Fitting a nanobody to a Clp ATPase C-terminal domain

How do you cover a greasy patch when charged side chains crowd around it? That is the problem posed by this site on a bacterial Clp ATPase C-terminal domain-containing protein. Leucines, valine and alanine lie among arginines, lysine and acidic residues, and any charge that a binder strips of water needs a partner in return.

Target sequence: MDELRRHFRPEFLNRIDDVVLFKPLTMPEIERVVDLLTEDLRHRLADRRLDLRLTEAARRHIADQGFDPVYGARPLRRFIQREVETRIGRALLAGDIADGSTVTADAEAGHLTIHIAEPAAAAPHAPH

Starting nanobody (VHH): QVQLVESGGGLVQAGGSLRLSCAASGRTSSALTMGWFRQAPGKERESVAAIFTLGGSTHYADSVKGRFTISRDNSKNTVYLQMNSLKPEDTAVYYCAASMLPYTVAPEDMDYWGQGTQVTVSS

Computed backbone of the complex, before any changes:
């Protein structure tokens, strides 16, 4: 018994059982979670003088990827971390992002894309 | 310093009552899960109670059901833990926590933690 307890923490076993107690989310609720997680990320990026934007296509794509009737919105956080936060973090570490840059998340061909533009290039000069 | 501030801890006799408060500010006021965790010396941190924004429901650890009540006052952005019929085994540091995820009691899902408040229950 003590050897089993050393290999399996009691909280981990209880959390596995407790997962089924979470209520399923409706799509409007999933969309609300996307908005909250995105706003939290936007706030953190604003501390680094970056402006985060999501297109409607990106917002819908994220919501579609994050729904899980068993695990709720946990996959959604992991998806945002992997597909948005990590890519921005790599660009920051490379030193390629100027203060005041706009980071735009869009969806193309079934994938999120991340575009980084300095303020003058991002907004008033989309002359196309 | 974090955006969650606990208060109300202290020393109380067994059988007594105590009310903990957790004031949320900034981004934590929008959290979809708020909860209380506790950690006794030499033990792992455990979930005590949680309150969920989307459904208004609550969750309690078996060890505190019927004795503890979690509630929220949205006008003050404050979550409370009413602890009645306290036992010596309730002695721990109590932490407020918040998650932007709904319906979770897992500590690894929590985005924000308070500094903790000591609760000591004497025999």

Residues are numbered sequentially along each chain, without an antibody numbering scheme. All structures and effects on binding here are computed predictions, not measurements. Each step makes one or more substitutions in the parent, meaning the best design so far.

Q: What does T104Q do in the binder's CDR3 loop?

A: It is predicted to diminish binding. T104 only grazes target R74, yet with the longer glutamine the complex cannot be modelled reliably. So faint a contact does not explain the loss. The parent stays.

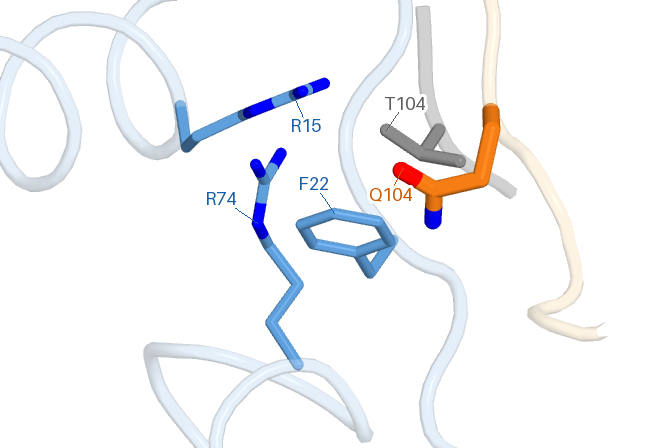
T104Q near target R15, F22 and R74, with the old side chain in gray, the new in orange and target residues in blue. The close-ups each come from a single predicted structure, whose polar contacts are dashed; the description keeps to bonds found in a majority of the models.

Q: What about D111Y, also in CDR3?

A: Predicted binding is reduced, so aspartate stays. D111 forms a salt bridge with target R77, while the tyrosine variant has no dependable placement. A bulky, neutral ring is probably a poor replacement for the arginine's charged partner.

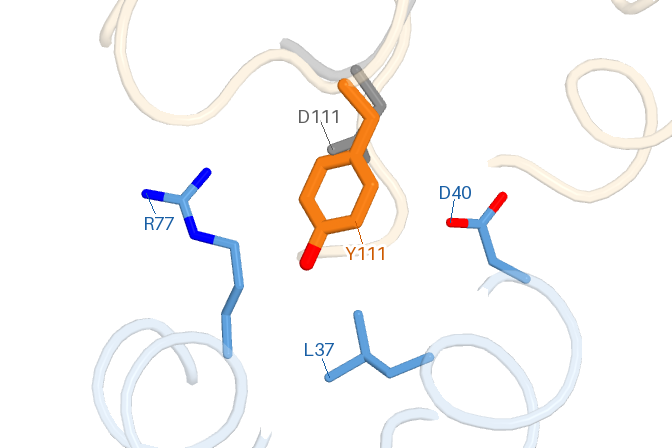
D111Y with target L37, D40 and R77.

Q: How does L54M fare in CDR2?

A: Predicted binding is essentially unchanged. Leucine rests against target E29, and the more flexible methionine reaches target R32 as well. Extra contact with these charged side chains seems to be worth little, and L54 stays.

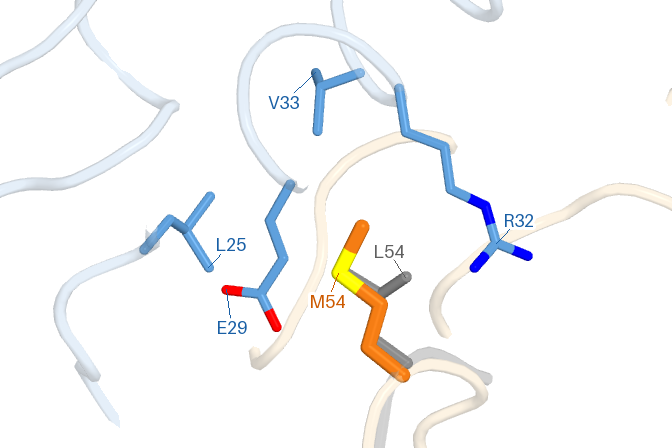
L54M with target L25, E29, R32 and V33.

Q: What follows from E108L in CDR3?

A: It is predicted to be harmless, without any gain. E108 has no lasting contact, and leucine only brushes target R15. Elsewhere, binder L32 picks up target V33, while binder D109 loses a backbone hydrogen bond to target R77. The parent is retained.

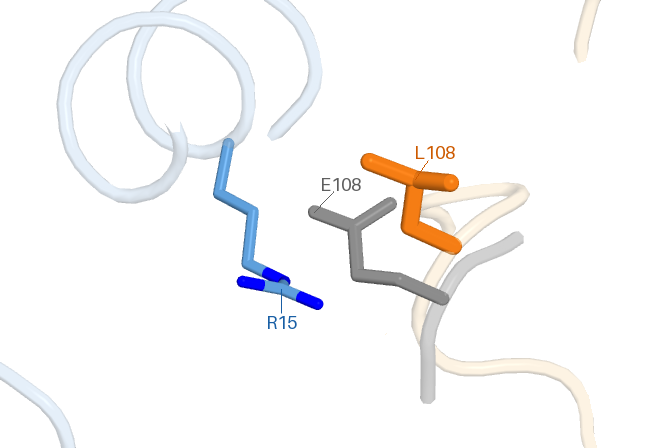
E108L with target R15.

Q: What happens with D111R?

A: This is predicted to be very harmful and is dropped. The acid that pairs with target R77 becomes positive, and no trustworthy complex emerges. Repulsion between arginines could explain why the loss is larger than with tyrosine.

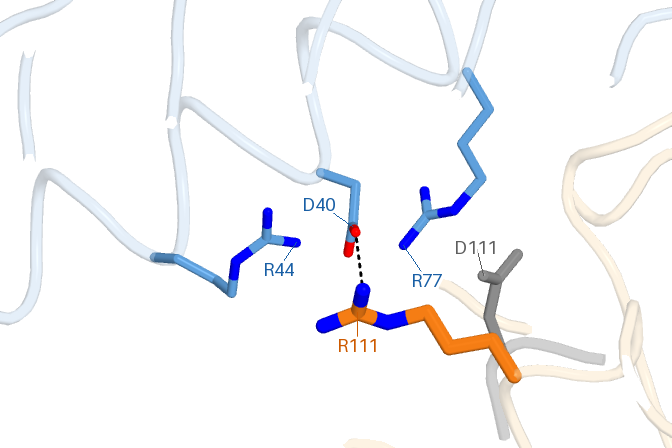
D111R with target D40, R44 and R77.

Q: How does the design respond to L32Y in CDR1?

A: It underperforms badly in silico. Binder L32 makes a hydrophobic contact with target L36, whereas tyrosine leaves the binder's position uncertain. The larger ring and its hydroxyl may not fit against this helix. Leucine stays.

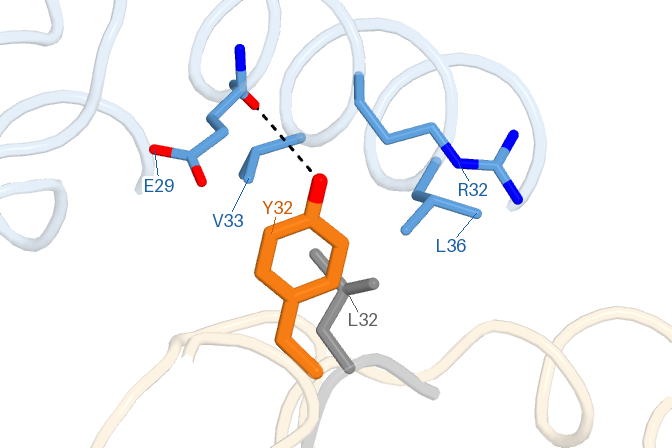
Binder L32Y with target E29, R32, V33 and L36.

Q: What does P107Q do in CDR3?

A: Predicted binding holds level, and the parent stays. Neither proline nor glutamine keeps in touch with the target. Binder H59 gains a contact with target L21, to no evident advantage.

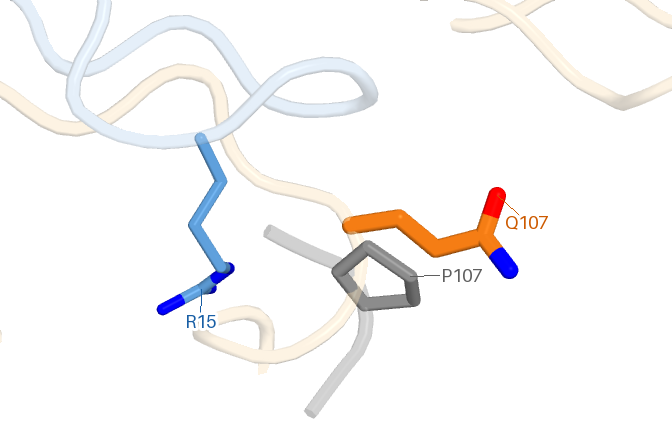
P107Q with target R15.

Q: What if S99N, E108K and D111E are made together in CDR3?

A: Predicted binding is sharply reduced, and none is kept. In the parent, S99 lightly touches target R77, D111 forms its salt bridge with that arginine, and E108 has no regular partner. The variant cannot be placed with confidence. Glutamate may be too long at 111, or lysine unwelcome near the target's arginines, but this step cannot separate the three effects.

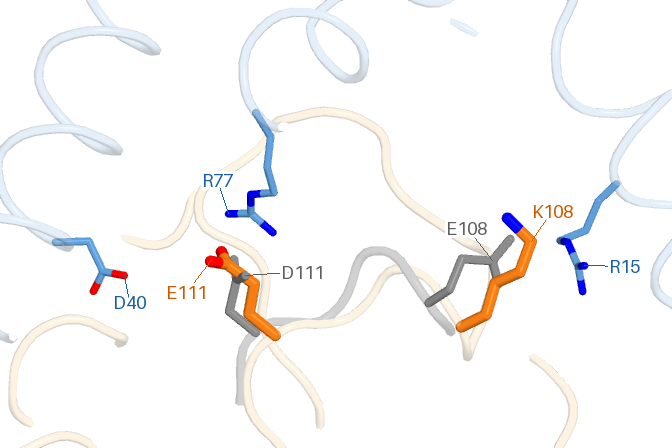
E108K and D111E, with the variant laid onto the earlier design's pose, beside target R15, D40 and R77.

Q: What comes of Y112G, at the end of CDR3?

A: It is predicted to be harmless. Tyrosine hydrogen bonds to target D40, while glycine makes no persistent contact, and binder L32 gains a contact with target V33. The hydrogen bond appears dispensable, perhaps because water can replace it. With nothing gained overall, Y112 stays.

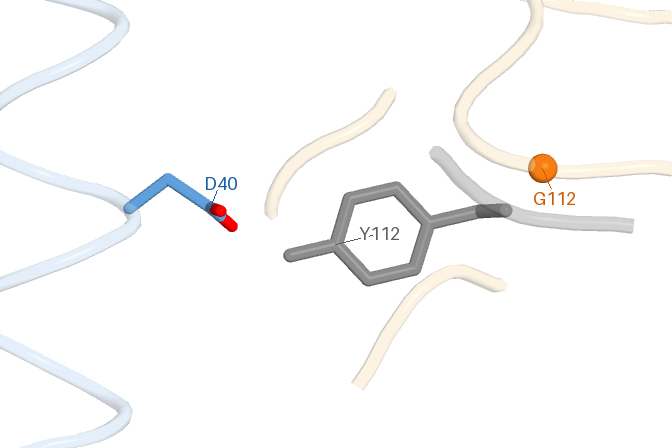
Y112G with target D40.

Q: How about E108Q?

A: It matches the parent in silico and is not adopted. Glutamine skims target D18, where glutamate has no settled contact. Together with E108L, this suggests that the charge at 108 contributes little.

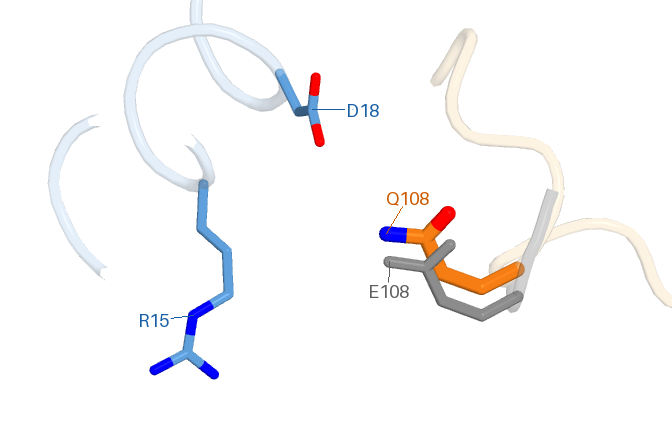
E108Q with target R15 and D18.

Q: What is the effect of L32I in CDR1?

A: Predicted binding is about the same, so the parent stays. Isoleucine preserves the contact with target L36, and binder H59 gains one with target L21. Given the tyrosine result, binder position 32 seems suited to a medium-sized aliphatic side chain.

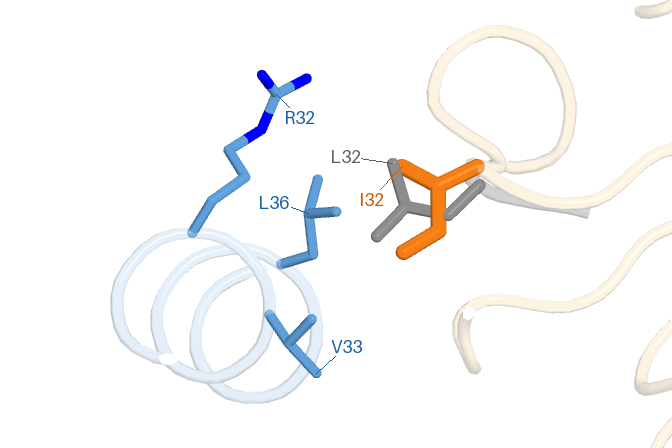
Binder L32I with target R32, V33 and L36.

Q: How does A106P fare in CDR3?

A: It is predicted to diminish binding greatly and is discarded. Alanine scarcely reaches target R74, and the proline variant yields no reliable arrangement. Proline restricts the backbone and removes an amide hydrogen, so a distorted loop is a likelier cause than the loss of that contact.

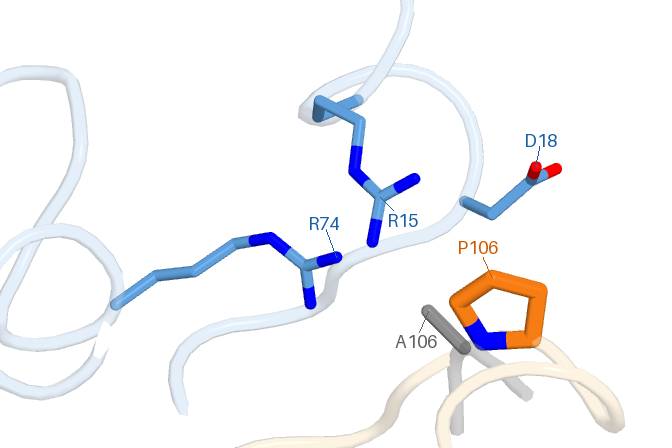
A106P with target R15, D18 and R74.

Q: What does M100L do in CDR3?

A: Predicted binding is improved, and this variant becomes the parent. Methionine makes only glancing contact with target V33, L37, D40 and R77, while leucine settles against L37 and D40. Its branched, less flexible side chain probably fits the helix more snugly and gives up less freedom in doing so.

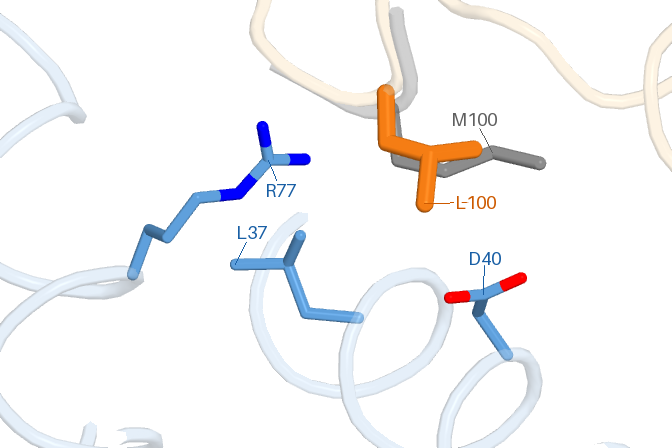
M100L with target L37, D40 and R77.

Q: What if T104D, A106E and D109E are combined in CDR3?

A: The trio outperforms the parent in silico, and all three are carried forward. D104 turns threonine's faint contact with target R74 into a salt bridge. E106, like the alanine before it, only grazes R74, and it loses a slight contact with target D18.

At 109, aspartate lies against target R74 and pairs with its charge. Glutamate still lies there, but forms salt bridges with target R77 and R78 instead, plus a backbone hydrogen bond to R77. Spreading acids across the arginine cluster plausibly explains the gain, though no single substitution can take the credit.

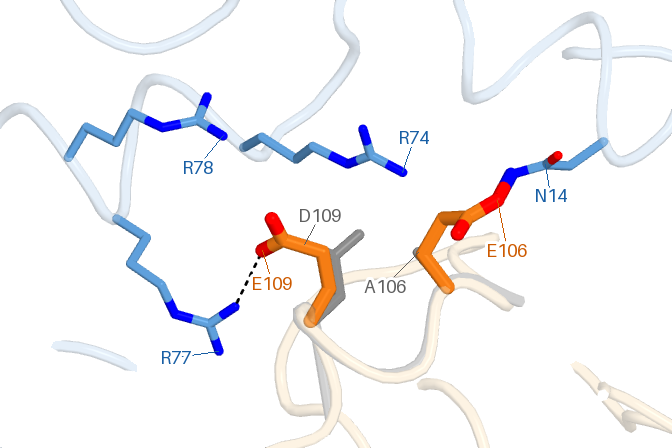
D109E and A106E, with the old binder laid onto the new pose, beside target N14, R74, R77 and R78.

Q: What happens with H59Y in CDR2?

A: Predicted binding is effectively unchanged. Histidine leans on target D18 in this parent, and tyrosine on target I16. The exchange looks like an even trade, and H59 stays.

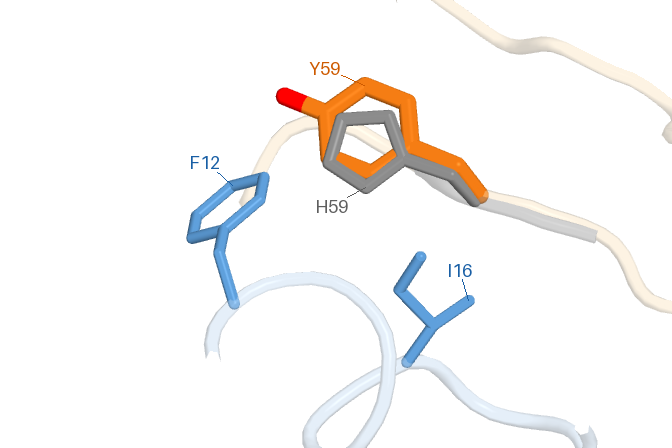
H59Y, with the old binder laid onto the new pose, beside target F12 and I16.

Q: What about G55D, also in CDR2?

A: It is predicted to boost binding and joins the parent. Glycine has no stable contact, whereas aspartate forms a salt bridge with target K23. The likely benefit is a new charge pair that sacrifices no existing side-chain contact.

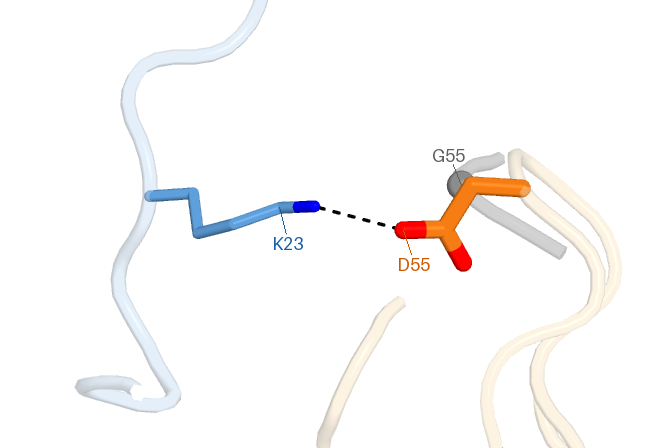
G55D with target K23.

Q: How does H59Y fare with D55 in place?

A: It again performs like its parent in silico and is not kept. This time histidine sits against target I16 and tyrosine against target E11. The shifting partners suggest that position 59 has no specific role as an anchor.

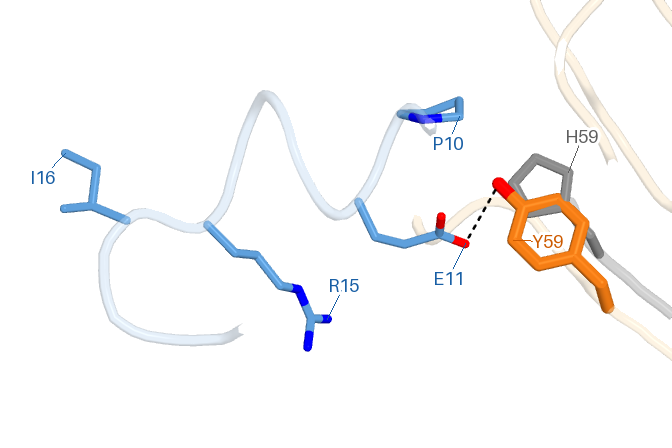
H59Y with target P10, E11, R15 and I16.

Q: What do Y103R, E108L and D111Y do together in CDR3?

A: They are predicted to be very harmful, and the parent stays. Y103 lies against target K23 and L25, E108 has no consistent contact, and D111 pairs with target R77. The variant has no convincing bound position. On the starting design, E108L alone is neutral and D111Y alone reduces predicted binding. Putting arginine beside target K23 may add to the damage, but Y103R is never tested alone.

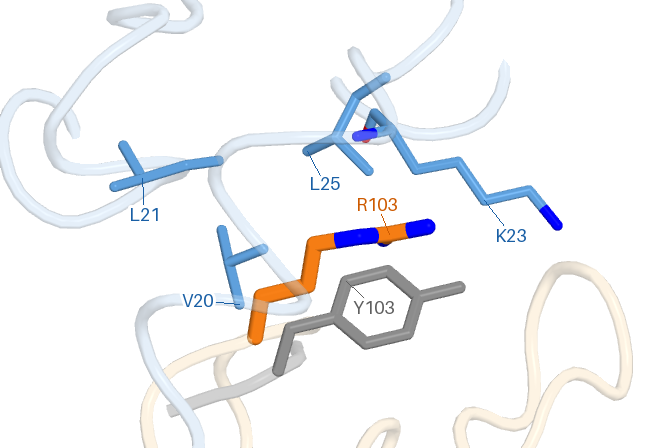
Y103R with target V20, L21, K23 and L25.

The best design overall carries G55D, M100L, T104D, A106E and D109E. It far outperforms the starting nanobody in silico, and its interface is modelled with confidence.

Final sequence: QVQLVESGGGLVQAGGSLRLSCAASGRTSSALTMGWFRQAPGKERESVAAIFTLDGSTHYADSVKGRFTISRDNSKNTVYLQMNSLKPEDTAVYYCAASLLPYDVEPEEMDYWGQGTQVTVSS

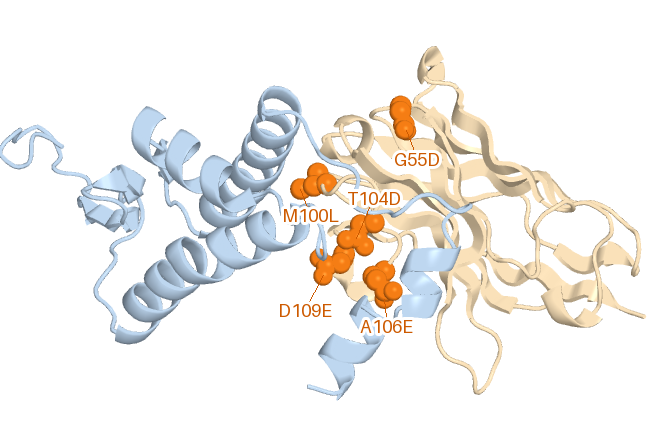
The whole final complex, with the target in pale blue, the binder in pale orange and the side chains that differ from the start as orange spheres.

The predictions favor a binder with a close-fitting hydrophobic center. Binder L100 and L101 meet target L37, P102 covers target L25, V33 and A73, and Y103 lies along target K23 and L25. Leucine is preferred to methionine at 100, and either leucine or isoleucine at binder position 32 suits target L36.

Around that center, they favor acids facing the target's positive charges: binder D55 with target K23, D104 with R74, E109 with R77 and R78, and D111 with R77. The support for D104 and E109 comes as a package with E106. Binder R27 supplies the reverse pairing with target D40, though no step tests it. Binder positions 54, 59, 107, 108 and 112 tolerate the single substitutions tried, without benefit.

The predictions argue against tyrosine at binder position 32, glutamine at 104 and proline at 106. Most consistently, they favor keeping aspartate at 111, since every variant that replaces it has reduced predicted binding.